# Interface mutations in a nanobody designed against BrxF

The target was the BREX-3 system P-loop-containing protein BrxF from Limosilactobacillus mucosae.

Target sequence: MNDELLKAIQQSVNDIQGNYYKLKVIKTKSANVNELCKKLGLPYINVNLQLSLFLMKNQSKNNPLTAQQWINNLCKNYQVIVLDYFELLYKPSLKLQPISLMRNLSKYNGIILIWRYDVHRCSNGKISLVYANPNHLEYQIDDITTEEYMGEDYEI

Starting nanobody, numbered sequentially along the chain: QVQLQESGGGLVQPGGSLRLSCAASGSTSGIITMGWYRQVPGKERELVATIFSNGITNFADSARGRFTISRGNAKNTVYLQMNNLKPEDTAVYYCWSFDYDSGGELTWGQGTQVTVSS

Here is the predicted structure of the unmutated complex.
Amino acid sequence: MNDELLKAIQQSVNDIQGNYYKLKVIKTKSANVNELCKKLGLPYINVNLQLSLFLMKNQSKNNPLTAQQWINNLCKNYQVIVLDYFELLYKPSLKLQPISLMRNLSKYNGIILIWRYDVHRCSNGKISLVYANPNHLEYQIDDITTEEYMGEDYEI
Amino acid sequence: QVQLQESGGGLVQPGGSLRLSCAASGSTSGIITMGWYRQVPGKERELVATIFSNGITNFADSARGRFTISRGNAKNTVYLQMNNLKPEDTAVYYCWSFDYDSGGELTWGQGTQVTVSS
């Protein structure tokens, strides 16, 4: 299990070069992604944790930096970055489209997303990331390409 | 099986430069990632720099802007150019590699000492 996930992370880095959108999505439930990224010398960010810390430091309601500005500034520092645990970006008050945001940022910098939620494969071969907001009873659904998806399993 | 040989360590004054080399030998056709870690006695190894086979690099914050990493023409040799060295850079520097065919195990060199004396 860890061997295959380690290989998938490394292959994502190698495959990301040359794409217009340098975006890869790996579906896993593994708690070991941070340790695997350390083995490969990859920058790894727990977005919920780091964004929460940023927002706490910028608690003045008059002049906060946006979550979007924060993630943009983070990603531009790295040729490739691994982002994990980013449920905070789905918070309705932030008014973000997280996958679309990441895809747009990935034009210039490589982004590997660790996806921990539902994946649906449509009959036409399209792959959809499905996030169910626990407080809203709505789904955010984002399509990705087969080249972007590096998961070990496909779900119906 | 991959074997790694480091060279280029030594004693240097603060502000000086060193170039470390790491040559991979053996079954190297699957190597896709190489890099450098360092270890100060009593501390865990820490990342210095990584280079992937496609040329993507990553640096620790302490190295960014002062160090560069590159691969040789055959991509089986990695160089770490260290400029503006500080006493805090004193450590044993380990080359490492990840071979796609290795089953997820890293290969480490024996280490080379870098000493920056004030």

All structures and outcomes described here were computed rather than measured, and real binding may differ.

## Step 1. T33V

With T33V in CDR1, the binder's predicted engagement with the target was impaired. Threonine had only grazed target Q10 and L40, and the variant could not be placed reliably. Valine is similar in size but has a methyl in place of the hydroxyl, which suggested that polarity mattered here. The starting design remained the template.

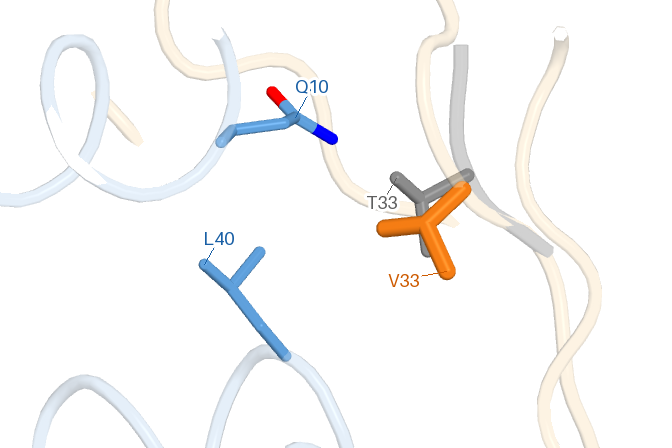
T33V laid onto the template's pose beside target Q10 and L40, with the old side chain gray, the new one orange and target residues blue. The close-ups each come from a single predicted structure, whose polar contacts are dashed; the text counts only contacts that most of the models share.

## Step 2. G104W

For G104W, in CDR3, predicted binding was lower. Glycine had made marginal contact with target D3 and L6, whereas the tryptophan variant had no dependable pose. The large indole may have crowded the target, or the loop may have needed glycine's backbone freedom. The mutation was discarded.

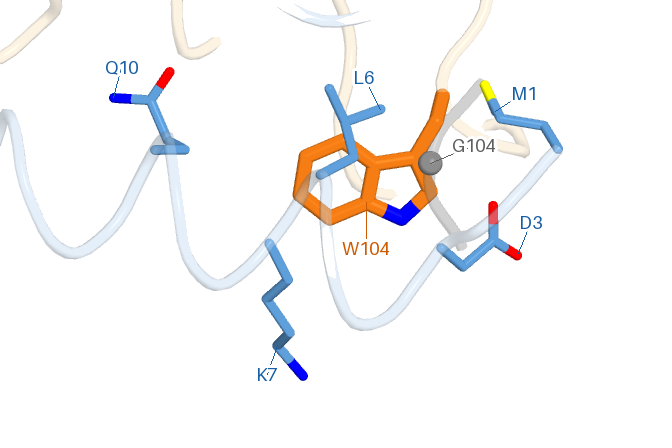
G104W with target M1, D3, L6, K7 and Q10.

## Step 3. I56S

The I56S variant was predicted to bind less tightly than the template. This CDR2 isoleucine had rested against target V13 and V80, and with serine the binder's placement became uncertain. A small polar side chain probably left these hydrophobic valines poorly covered, and isoleucine was retained.

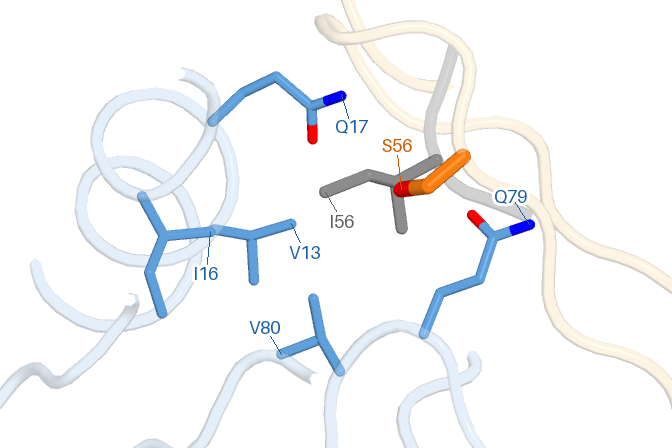
I56S laid onto the template's pose, with target V13, I16, Q17, Q79 and V80.

## Step 4. L106K

Against the template, L106K in CDR3 was predicted to make a far better binder. Leucine had lain against target K39. Lysine preserved that contact and added a hydrogen bond to the backbone of target K38. Elsewhere, binder F98 gained contact with target K39, and framework R64 with target N77.

Target K38 lies near the end of a helix, where backbone carbonyls are often free to accept hydrogen bonds. Lysine plausibly suited this site because its aliphatic stem could replace leucine's packing while its amino group reached a carbonyl. This variant became the template.

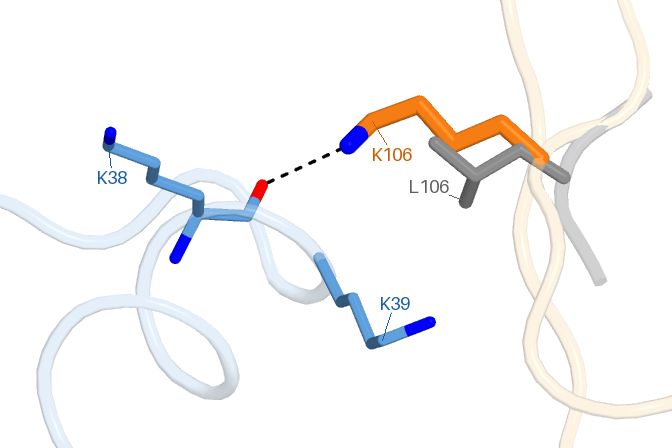
L106K with target K38 and K39, the earlier binder laid onto the variant's pose.

## Step 5. E105S

Carrying E105S, the binder was expected to attach much less firmly. The CDR3 glutamate had only brushed target K39, and serine made no persistent contact. So light a contact did not explain the size of the loss, although attraction between glutamate and the target's lysines may have contributed. Glutamate was kept.

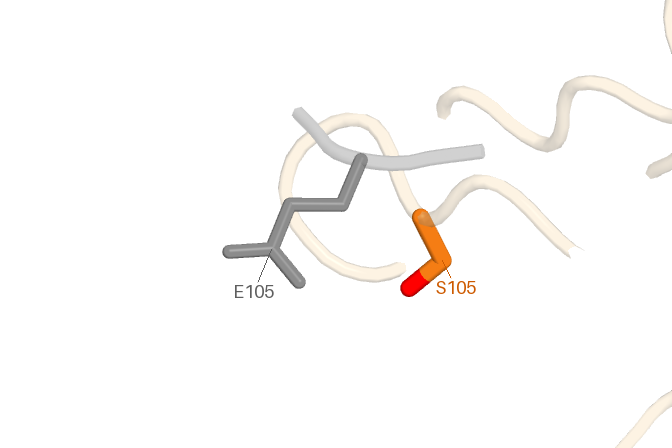
E105S, with no target residue close enough to be drawn.

## Step 6. T33E

T33E greatly weakened predicted binding. In the template, binder T33 lay at the edge of contact with target K39 and L40, while the glutamate variant could not be positioned with confidence. Despite the nearby target lysine, a longer, negatively charged side chain probably fitted poorly beside the backbone and hydrophobic side chain of L40. The template was unchanged.

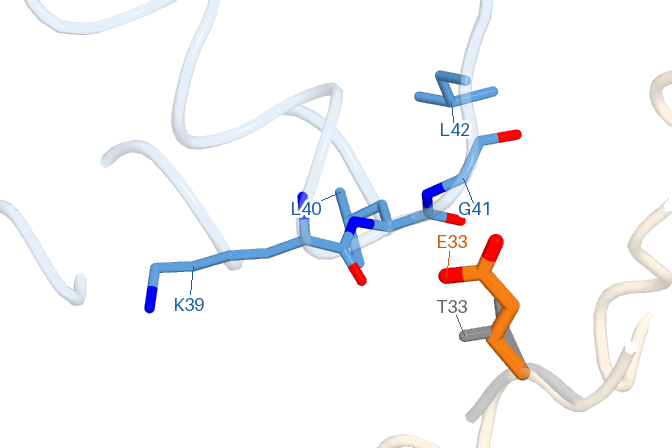
T33E laid onto the template's pose, with target K39, L40, G41 and L42.

## Step 7. F52I

With F52I in CDR2, predicted engagement was severely impaired. Phenylalanine had covered a hydrophobic patch formed by target V13, L40 and L42, and no reliable complex emerged with isoleucine. Hydrophobicity alone therefore seemed insufficient, perhaps because the shorter, branched side chain could not span the patch as a flat ring did. Phenylalanine was retained.

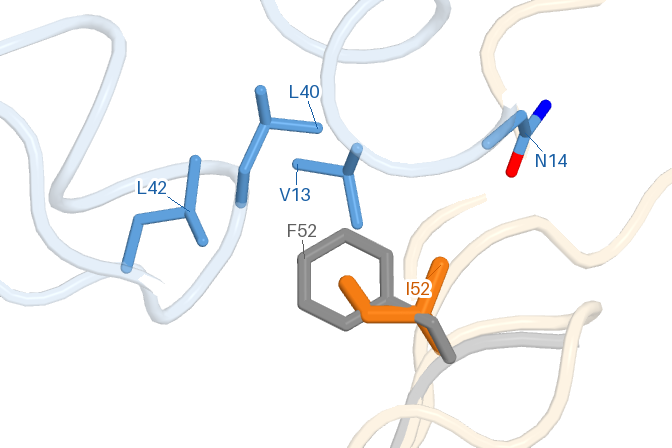
F52I laid onto the template's pose, with target V13, N14, L40 and L42.

## Step 8. T33D

For T33D, computed binding was much lower. Threonine's faint contacts with target K39 and L40 gave way to an uncertain pose. Aspartate is shorter than glutamate yet also fared badly, suggesting that length was not the only difficulty: a carboxylate is costly to bury and cannot donate a hydrogen bond. The mutation was not carried forward.

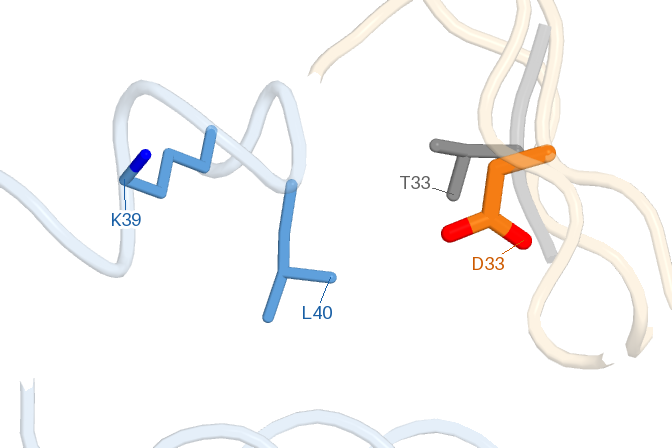
T33D laid onto the template's pose, with target K39 and L40.

## Step 9. I32H

The I32H variant was predicted to bind far less tightly than the template. The CDR1 isoleucine had leaned against Q10 on a target helix, whereas the histidine variant lacked a trustworthy placement. A rigid, polar ring may have matched the aliphatic part of that glutamine less well. Isoleucine stayed.

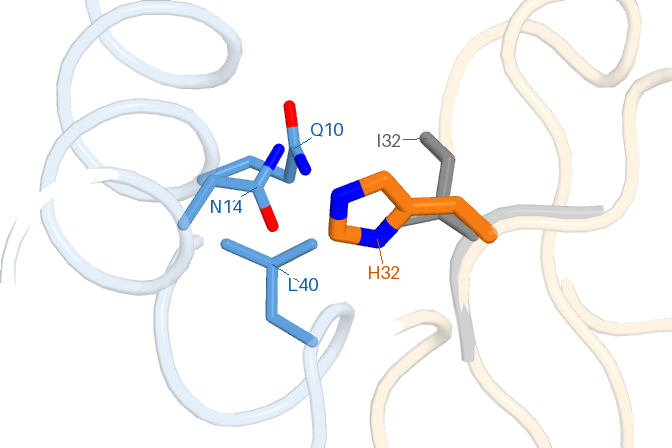
I32H laid onto the template's pose, with target Q10, N14 and L40.

## Step 10. T33S

Relative to the template, T33S was predicted to yield a better binder. Where threonine had merely skimmed target K39 and L40, serine formed a hydrogen bond to the L40 backbone. Binder K106 also gained a hydrogen bond to the backbone of target K39.

Serine keeps threonine's hydroxyl but lacks its methyl, which probably let the hydroxyl approach the target more closely. This reading also fitted valine, glutamate and aspartate, none of which offers a small hydrogen-bond donor. The variant, carrying L106K+T33S, became the template.

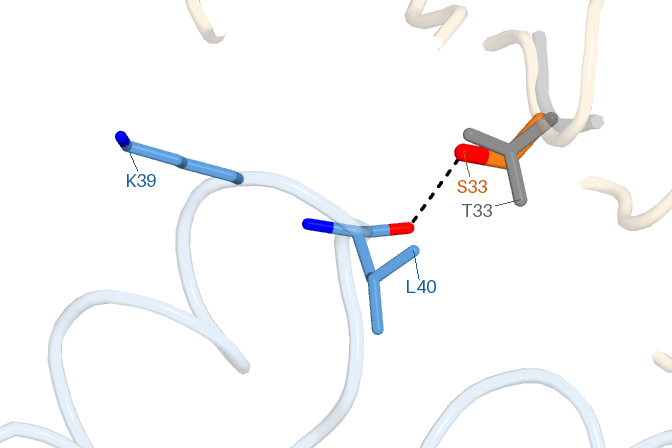
T33S with target K39 and L40.

## Step 11. F59W

Carrying F59W in CDR2, the binder was expected to attach far less firmly. Phenylalanine had just reached target Y78, and tryptophan made similarly faint contact with target N77, Y78 and Q79. These contacts did not account for the loss, though the larger ring may have disturbed neighbouring binder residues. The mutation was dropped.

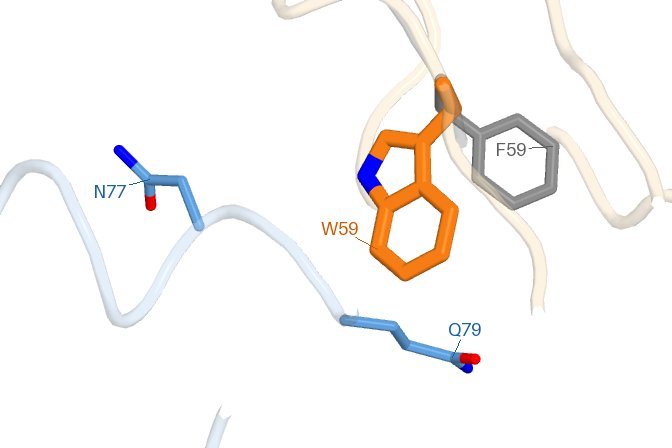
F59W with target N77 and Q79.

## Step 12. K106Q

K106Q sharply weakened predicted binding. Lysine had been hydrogen-bonded to the backbone of target K38 and K39, and the glutamine variant had no well-defined pose. Glutamine can also donate hydrogen bonds, but it is shorter and uncharged. Taken with the earlier leucine, this suggested that the helix end favored lysine's reach, its positive charge, or both. Lysine was kept.

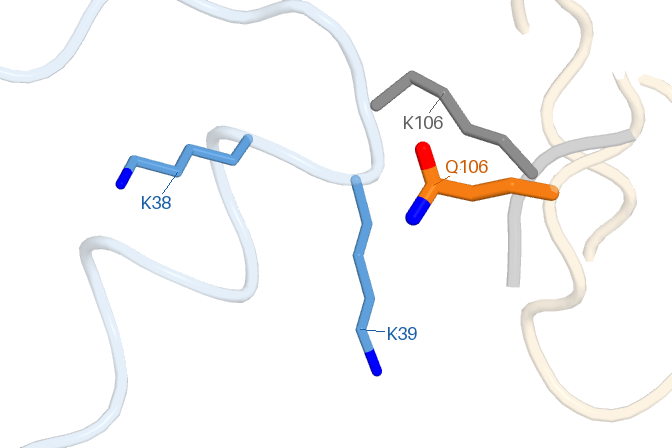
K106Q laid onto the template's pose, with target K38 and K39.

## Step 13. S33K

With S33K, the binder's predicted engagement was heavily impaired. Serine had bonded to the backbone of target L40, but with lysine the complex could not be modelled confidently. Although lysine is a donor, it was probably too long for this site, and its charge may have been unwelcome near target K39. Serine remained in the template.

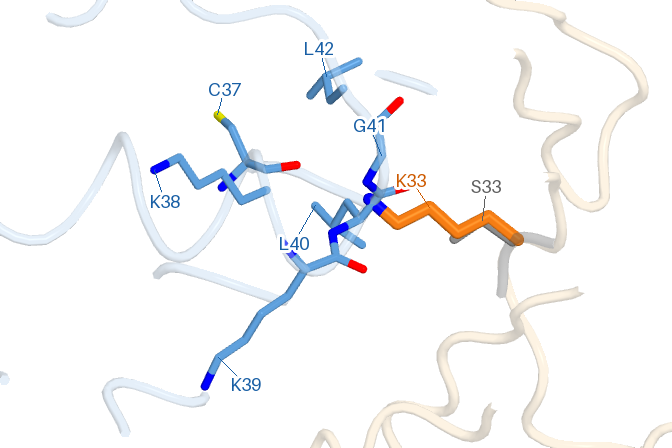
S33K laid onto the template's pose, with target C37, K38, K39, L40, G41 and L42.

## Step 14. F52T

For F52T, predicted binding was far lower. The phenylalanine ring had sat against target V13, L40 and L42, and its replacement left the binder's position unresolved. Threonine is smaller and more polar than isoleucine, so it presumably also failed to cover this patch. The template was retained.

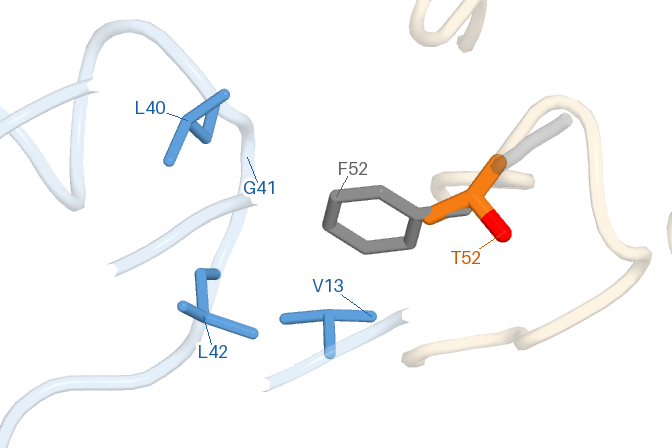
F52T laid onto the template's pose, with target V13, L40, G41 and L42.

## Step 15. F52S

The F52S variant was predicted to bind much less tightly than the template. Serine offered almost no nonpolar surface to replace the ring's contacts with target V13, L40 and L42, and no credible pose was obtained. Together, the three substitutions pointed to a need for a large, probably aromatic, side chain. Phenylalanine was kept.

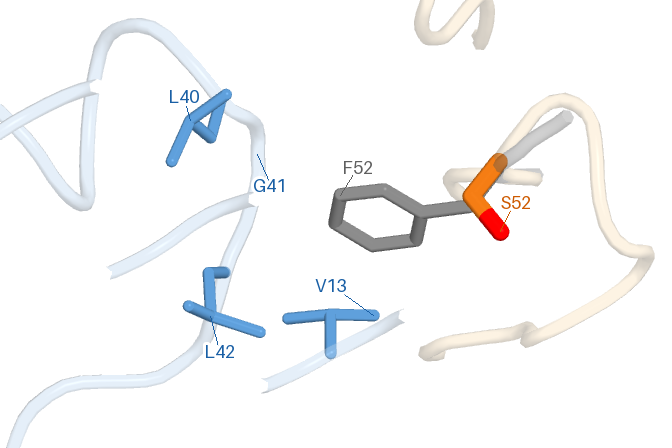
F52S laid onto the template's pose, with target V13, L40, G41 and L42.

## The resulting design and what the target favored

The best design carried L106K+T33S. It was predicted to bind far better than the starting nanobody, with an interface modelled at moderate confidence.

Final sequence: QVQLQESGGGLVQPGGSLRLSCAASGSTSGIISMGWYRQVPGKERELVATIFSNGITNFADSARGRFTISRGNAKNTVYLQMNNLKPEDTAVYYCWSFDYDSGGEKTWGQGTQVTVSS

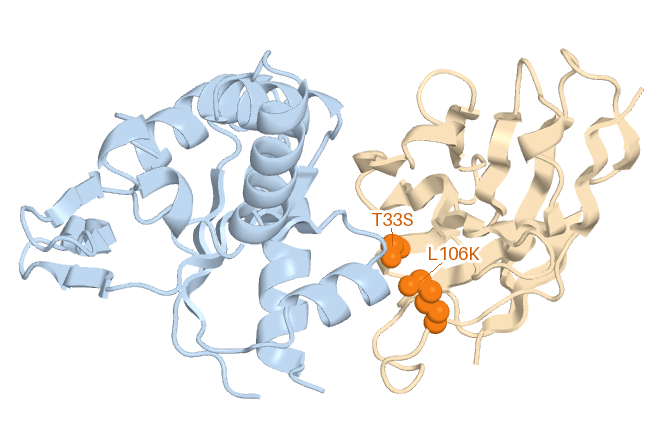
The whole final complex, with the target pale blue, the binder pale orange and the side chains that differ from the start as orange spheres.

The predictions favored hydrogen-bond donors directed at the target backbone from K38 to G41. Binder position 106 did best with a long, positively charged lysine reaching K38 and K39, and position 33 with a small serine reaching L40. Binder T50 and N58, which were not varied, bonded to the backbone of target G41.

They also favored close nonpolar packing, with binder F52 over target V13, L40 and L42, binder I56 against target V13, I16 and V80, and binder I32 against target Q10. Untested contacts completed the interface. Binder W96, F98 and Y100 together covered target L6, K7 and K39 to G41, while binder N54, T57 and R64 bonded to target Q17, Q79 and N77, respectively.

The predictions disfavored smaller side chains at binder positions 52 and 56, histidine at 32, valine or charged residues at 33, and glutamine or leucine at 106. They also argued against tryptophan at 59 or 104 and serine at 105, where the original residues seemed to matter despite their light contact with the target.